The target is RuvC, a crossover junction endodeoxyribonuclease from Acidobacterium capsulatum: MRIFGIDCGSEITGYGIVECPDGTPRSGQPDLRLIAFGGIRPAKKLTLAERLAFVHRELLTQLAAHQPDLVAVEEVFYSVNAKSALKLGHVRGVALLAAATAGLPIAEYAPLTIKSTVTGYGLAQKEQVQFMVARLLHMPEPPEPADAADALAIAICHIHHAQTIQAQQSR

The starting design is an 81-residue minibinder: PPLMETLEEFVEFLEETVDELIREHPEELSPEQQIKARNRRIAAAEDPEFARHVFEHYRAGKLSPEEKALLRALERQYLRR

The predicted pose of the binder on its target:
């Protein structure tokens, strides 16, 4: 399975593509393969509508290039202020639209779920999540920009979730 | 009192016990808990800052209920030896 993770941000939208081979791993851990990652940073001079169009076009380009099976996104966290929530909502709507336009199913994960799944510890810090992304994907350093590392974490979280469902059905 | 008294004991405990528990008593952990336990073992073995952070919370009794439940299952496996 190939999973396209998206980390929606007001200034940078991260994306990351992770693949997991078919079958049950011998160690009980998924064999994760890094496919691609990056950050989408619209120019500051663009209007809101122009920035959203840029993000949408770039996401469609990456979806077409990598042909994933599913798009994974982070759920909105309710403690953000109203202004920040609206800006994230705009970008998140664009990400959902890109996935739907590509005909792809969408999965959503809470921030705490992503963090606790990837590190095994719900109180882990962002740097520890990014470290684990590098470890699980066999990278010498955490990916940059950090938004791309966060997008990869979302994709890994989905792969782990999909494997828990498969393990329950095979038992 | 906590079963593991030093950081070295705690890391060694994770390294020795996680895969053993999952192999011998998979029913004690949900599939989701099994993945989390393995990722915690990897993180603790490869990141000394993470290992120390988790160990300090373990020693202080500051782990969440879910984290305590996972740790108790690992402690039960360790004591079965």
């Amino acid at each position: 399975m190939r999973i396209f993770g998206i980390d929606c941000g007001s200034e940078i939208t991260g994306y990351g593509i992770v693949e997991c081979p078919d079958g049950t791993p011998r160690s009980g851990q998924p064999d994760l393969r890094l496919i691609a990652f990056g950050g989408i940073r619209p120019a500051k001079k663009l209007t809101l509508a122009e920035r959203l169009a840029f993000v949408h076009r770039e996401l469609l380009t990456q979806l077409a290039a990598h042909q994933p099976d599913l798009v994974a996104v982070e759920e909105v966290f309710y403690s953000v202020n109203a202004k920040s929530a609206l800006k994230l909502g705009h970008v998140r709507g664009v990400a959902l639209l890109a996935a739907a336009t590509a005909g792809l199913p969408i999965a959503e994960y809470a921030p705490l779920t992503i963090k606790s799944t990837v590190t095994g510890y719900g109180l882990a810090q962002k740097e520890q999540v990014q470290f684990m992304v590098a470890r699980l994907l066999h990278m010498p350093e955490p990916p940059e920009p950090a938004d791309a590392a966060d997008a990869l974490a979302i994709a890994i979280c989905h792969i782990h979730h999909a494997q828990t469902i498969q393990a329950q059905q095979s038992r | 009192p906590p079963l593991m008294e030093t950081l070295e004991e705690f890391v060694e405990f994770l390294e020795e016990t996680v895969d053993e528990l999952i192999r011998e008593h998979p029913e004690e952990l949900s599939p989701e808990q099994q993945i989390k336990a393995r990722n915690r073992r990897i993180a603790a073995a490869e990141d000394p800052e993470f290992a120390r952070h988790v160990f300090e919370h373990y020693r202080a009794g500051k782990l969440s209920p879910e984290e305590k439940a996972l740790l108790r299952a690992l402690e039960r496996q360790y004591l079965r030896r």

The site centres on target residues S116 to G122, where a helix runs into a loop, along with the helical residues Q128, F131, M132 and R135. The binder's second helix lies across this surface, while its third and fourth gather around target Y121. All structures and outcomes here are computed, and none has been measured. Each trial is compared with the reference, meaning the best design so far.

## Trial 1: D47W

Q: True or false: D47W weakens predicted binding to RuvC.

A: True, and by a lot. In the reference, D47 sits in a binder loop and rests against target F131. With tryptophan there, the binder has no reliable pose, so the large ring may simply not fit.

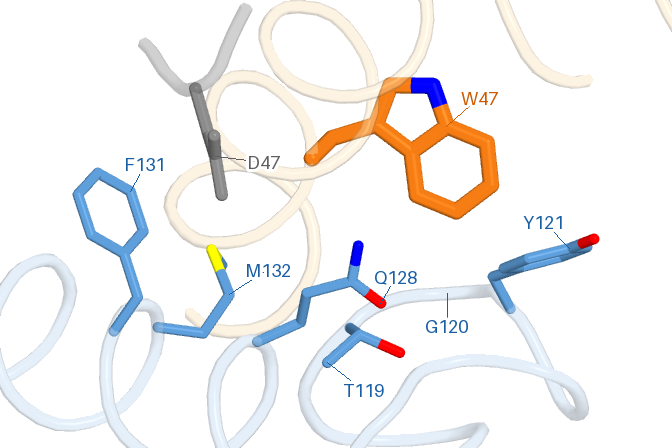
D47W laid onto the reference pose, with the old side chain gray, the new one orange, and target T119, G120, Y121, Q128, F131 and M132 blue. The close-ups each come from a single predicted structure, whose polar contacts are dashed; the discussion ignores those that don't recur across predictions.

## Trial 2: P31K+R40Y

Q: Would trading the reference for P31K+R40Y improve our binder?

A: No, it is a predicted setback. In the binder's second helix, P31 lies against target T164 and A167, and R40 hydrogen-bonds to the backbone of target G120. The variant's placement is uncertain, and neither swap can be blamed alone.

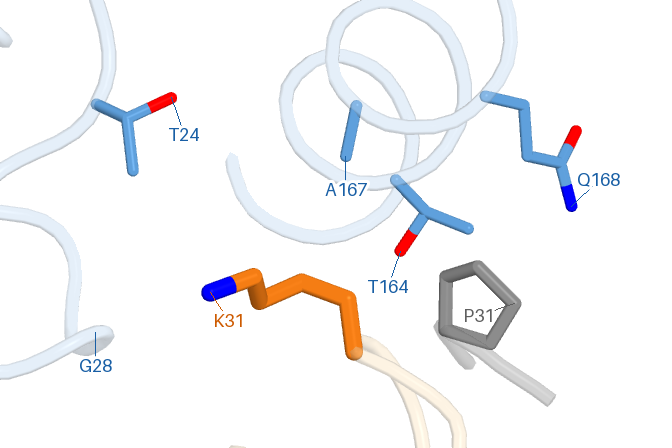
P31K beside target T24, G28, T164, A167 and Q168.

## Trial 3: D47G+V54L

Q: Does D47G+V54L push the modelled affinity up or down?

A: Neither, it seems. Glycine gives up most of the binder loop's contact with target F131, while leucine in the third helix meets target Y121 as valine does. Binder N39 also loses its hydrogen bond to target H160. The D47 side chain looks dispensable, unless the leucine compensates. The reference stays.

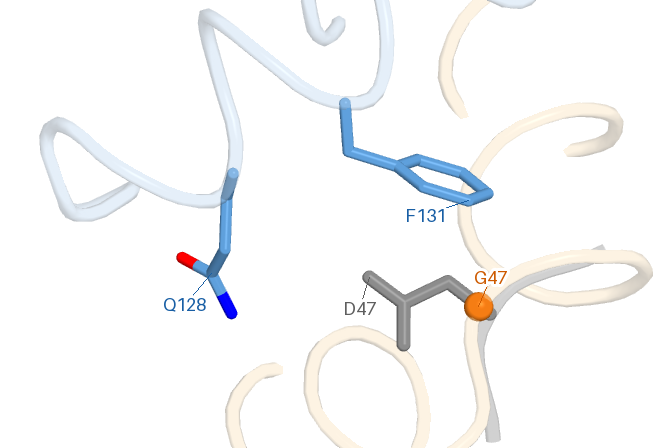
D47G beside target Q128 and F131.

## Trial 4: E46D

Q: True or false: E46D loosens the binder's expected hold.

A: True. E46, in the binder's second helix, leans on target F131 and forms a salt bridge with target R135. Aspartate keeps the charge but is one carbon shorter. Reach may matter, though the variant's pose is too uncertain to show how.

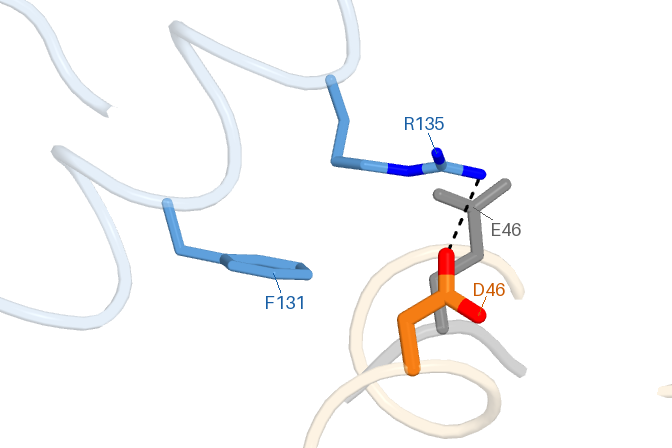
E46D with target F131 and R135.

## Trial 5: E32A+L71M

Q: Would E32A+L71M improve on the reference?

A: Yes, predicted binding improves, and both swaps carry forward. Position 32 in the binder's second helix only grazes target T164 before and after. Position 71 in the fourth helix has no consistent target contact either way. The contacts don't explain the gain, and neither swap can claim it alone.

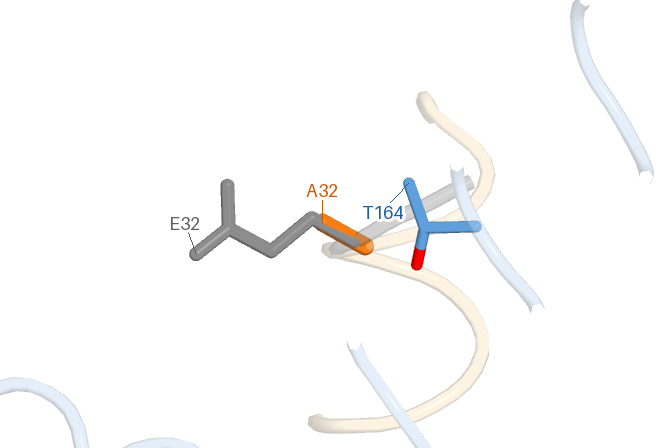
E32A near target T164.

## Trial 6: H53D

Q: Which way does H53D move the computed affinity?

A: Up, making this the new reference. H53, in the binder's third helix, rests against target Y121. Aspartate keeps that contact and adds a hydrogen bond to the tyrosine, while binder H57 gains contact with target L123. A carboxylate is a good hydrogen-bond acceptor, which plausibly explains the benefit.

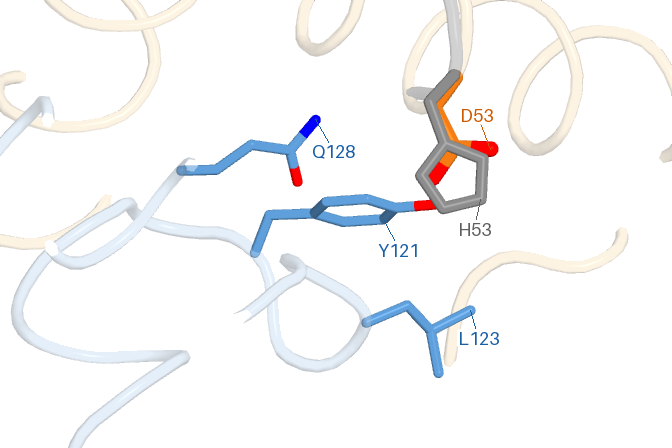
H53D with target Y121, L123 and Q128.

## Trial 7: F50W

Q: True or false: F50W strengthens predicted binding.

A: False, it is predicted to be far weaker. F50, in the binder's third helix, nestles among target T119, Y121 and Q128. With tryptophan, no dependable pose emerges. Both residues are aromatic, so the likely problem is a larger ring in a space that suits phenylalanine.

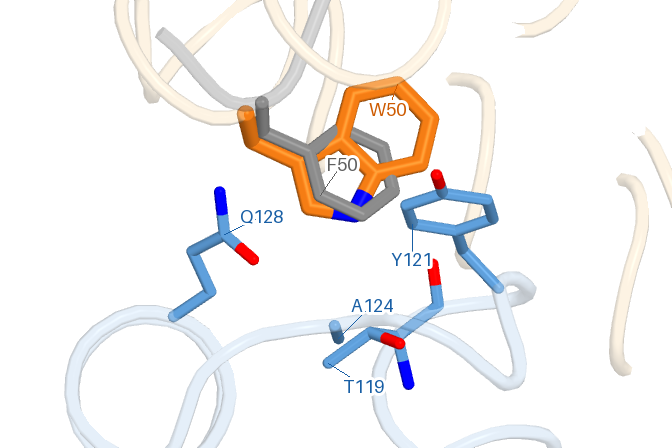
F50W among target T119, Y121, A124 and Q128.

## Trial 8: R38N

Q: Would adopting R38N give us a better binder?

A: No, modelled binding suffers. From the binder's second helix, R38 reaches target G28 and hydrogen-bonds to its backbone. Asparagine touches target Q29 instead and makes no such bond, probably because it is too short to reach that loop's backbone.

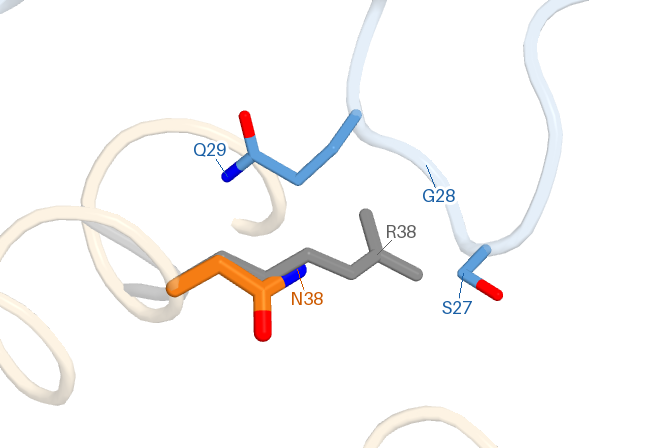
R38N beside target S27, G28 and Q29.

## Trial 9: A43L

Q: Does A43L raise or lower the expected affinity?

A: It raises it, and the swap joins the reference. A43, in the binder's second helix, contacts only target M132, whereas leucine also reaches target T119 and F131. Binder D53 gains a backbone hydrogen bond to target Y121 as well. The larger nonpolar side chain appears to fill space that alanine leaves empty.

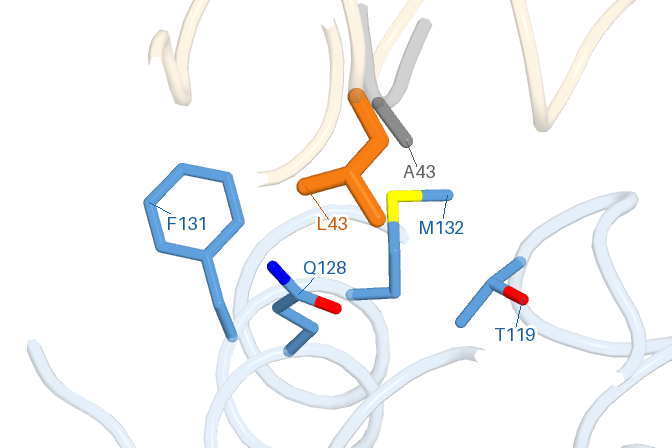
A43L among target T119, Q128, F131 and M132.

## Trial 10: E46D

Q: True or false: on the updated reference, E46D weakens predicted binding.

A: True. This time the contacts can be read: aspartate still touches target F131 and keeps the salt bridge to target R135, but no longer fits closely against that arginine. Binder D53 also loses its backbone hydrogen bond to target Y121. Charge alone seems insufficient, and the longer glutamate stays.

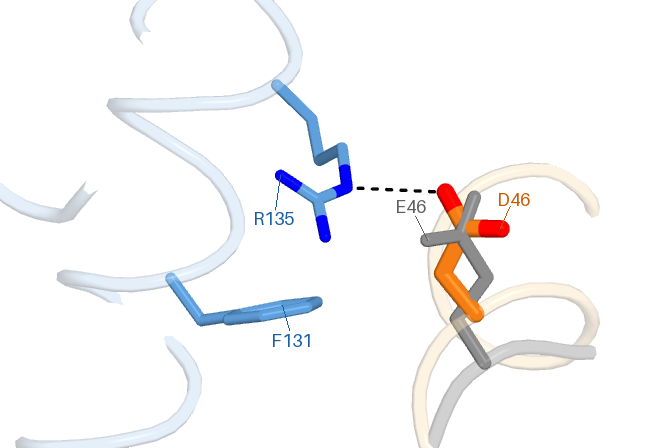
E46D beside target F131 and R135.

## Trial 11: R40M

Q: Would replacing the reference with R40M be an improvement?

A: Yes, computed binding improves, and M40 is kept. This second-helix position retains its contact with target G120 and its backbone-to-backbone hydrogen bond with target T119, but loses arginine's bond to the G120 backbone. No new contact explains the gain. Perhaps an uncharged, flexible side chain costs less to tuck away from water.

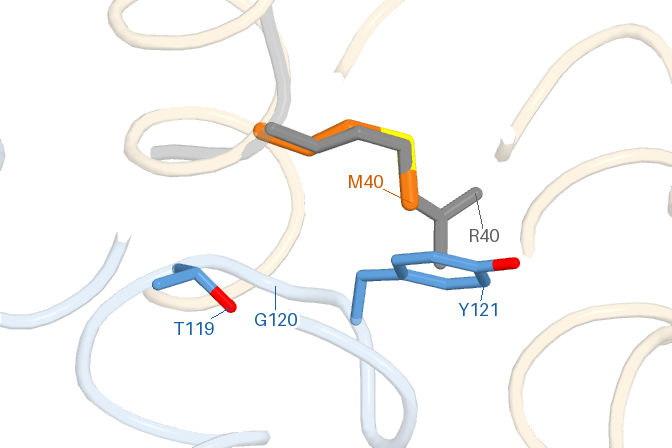
R40M with target T119, G120 and Y121.

## Trial 12: R38Y

Q: Does R38Y send the predicted affinity up or down?

A: Apparently neither, so R38 stays. In the current reference, binder R38 hydrogen-bonds to the backbone of target S27 and lies along G28 and Q29. Tyrosine preserves the bond and the Q29 contact. Together with the asparagine result, this suggests that reaching the loop's backbone matters more than charge.

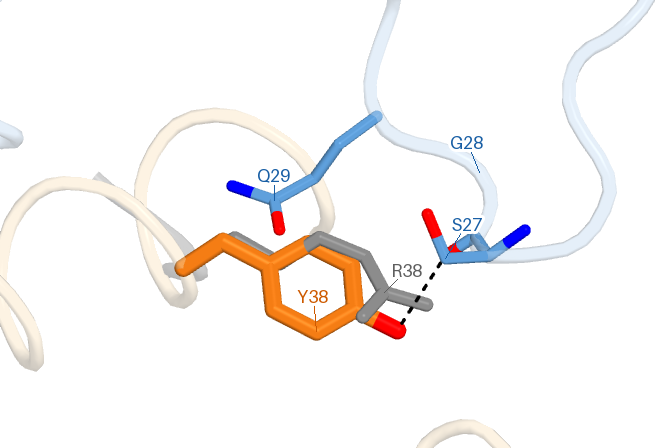
R38Y beside target S27, G28 and Q29.

## Trial 13: N39F+L63A

Q: True or false: N39F+L63A reduces modelled binding.

A: True, sharply. N39, in the binder's second helix, hydrogen-bonds to the backbone of target T117 and V118 and sits against V118, T119 and M132. L63, in a binder loop, touches target Y121. The variant cannot be placed reliably. Phenylalanine cannot make asparagine's side-chain bonds, and alanine offers less surface than leucine, so either or both could be responsible.

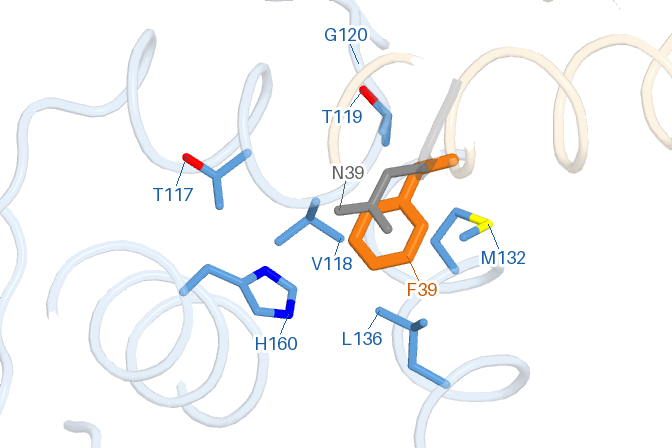
N39F among target T117, V118, T119, G120, M132, L136 and H160.

## Trial 14: P31K+I42W

Q: Would moving to P31K+I42W improve the binder?

A: No, it is a predicted sideways step, and the reference stands. In the second helix, tryptophan extends position 42's contact from target M132 to F131 and R135. Lysine only brushes target G28 and T164, giving up proline's fit against T164 and A167. Binder K36 loses its hydrogen bond to target S116, and binder E46 its salt bridge to R135. Gains and losses may cancel.

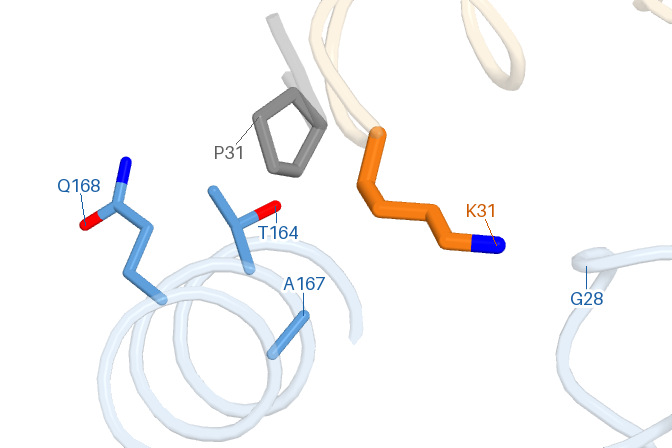
P31K near target G28, T164, A167 and Q168.

## Trial 15: E49S

Q: Is the expected affinity higher or lower with E49S?

A: It hardly moves, and E49 stays. Both glutamate and serine at this third-helix position only skim target Q128, so there is probably little to gain or lose.

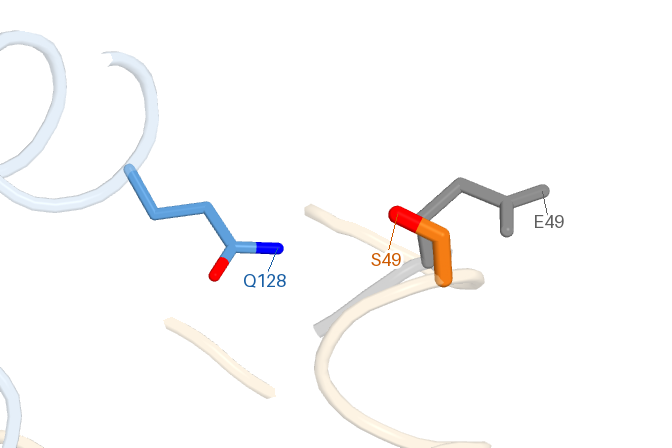
E49S near target Q128.

## The resulting design

The best design carries E32A+R40M+A43L+H53D+L71M and is predicted to bind far better than the start: PPLMETLEEFVEFLEETVDELIREHPEELSPAQQIKARNMRILAAEDPEFARDVFEHYRAGKLSPEEKALMRALERQYLRR

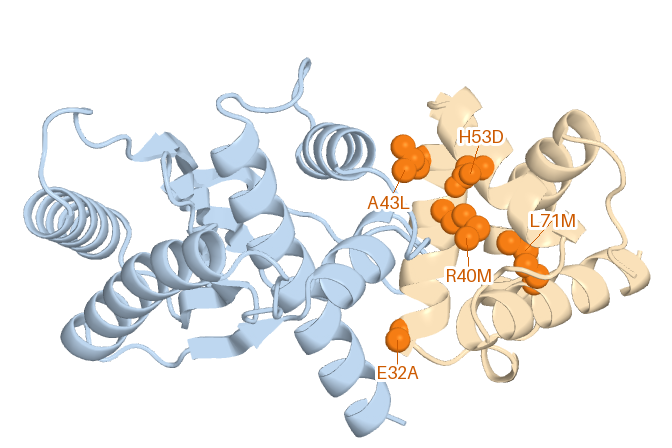
The whole final complex, with the target pale blue, the binder pale orange and the side chains that differ from the start as orange spheres.

## What this target wants

Along the binder's second helix, the predictions favor leucine at 43, against target T119, F131 and M132, and methionine over arginine at 40. Position 46 does better with glutamate than aspartate beside target R135. Position 38 seems to need enough length to hydrogen-bond to the target loop at S27 and G28, which arginine and tyrosine both provide. Binder N39 bonds to the target backbone and looks worth keeping, although it is never changed alone.

Around target Y121, the predictions favor phenylalanine at binder position 50 and a hydrogen-bonding aspartate at 53, with binder V54, H57, L63 and E67 completing the contacts.

They argue against tryptophan at 47 or 50, short side chains at 38 or 46, and the pairs N39F+L63A and P31K+R40Y. Extra bulk appears useful where there is room to fill, as at 43, and costly where the fit is already close.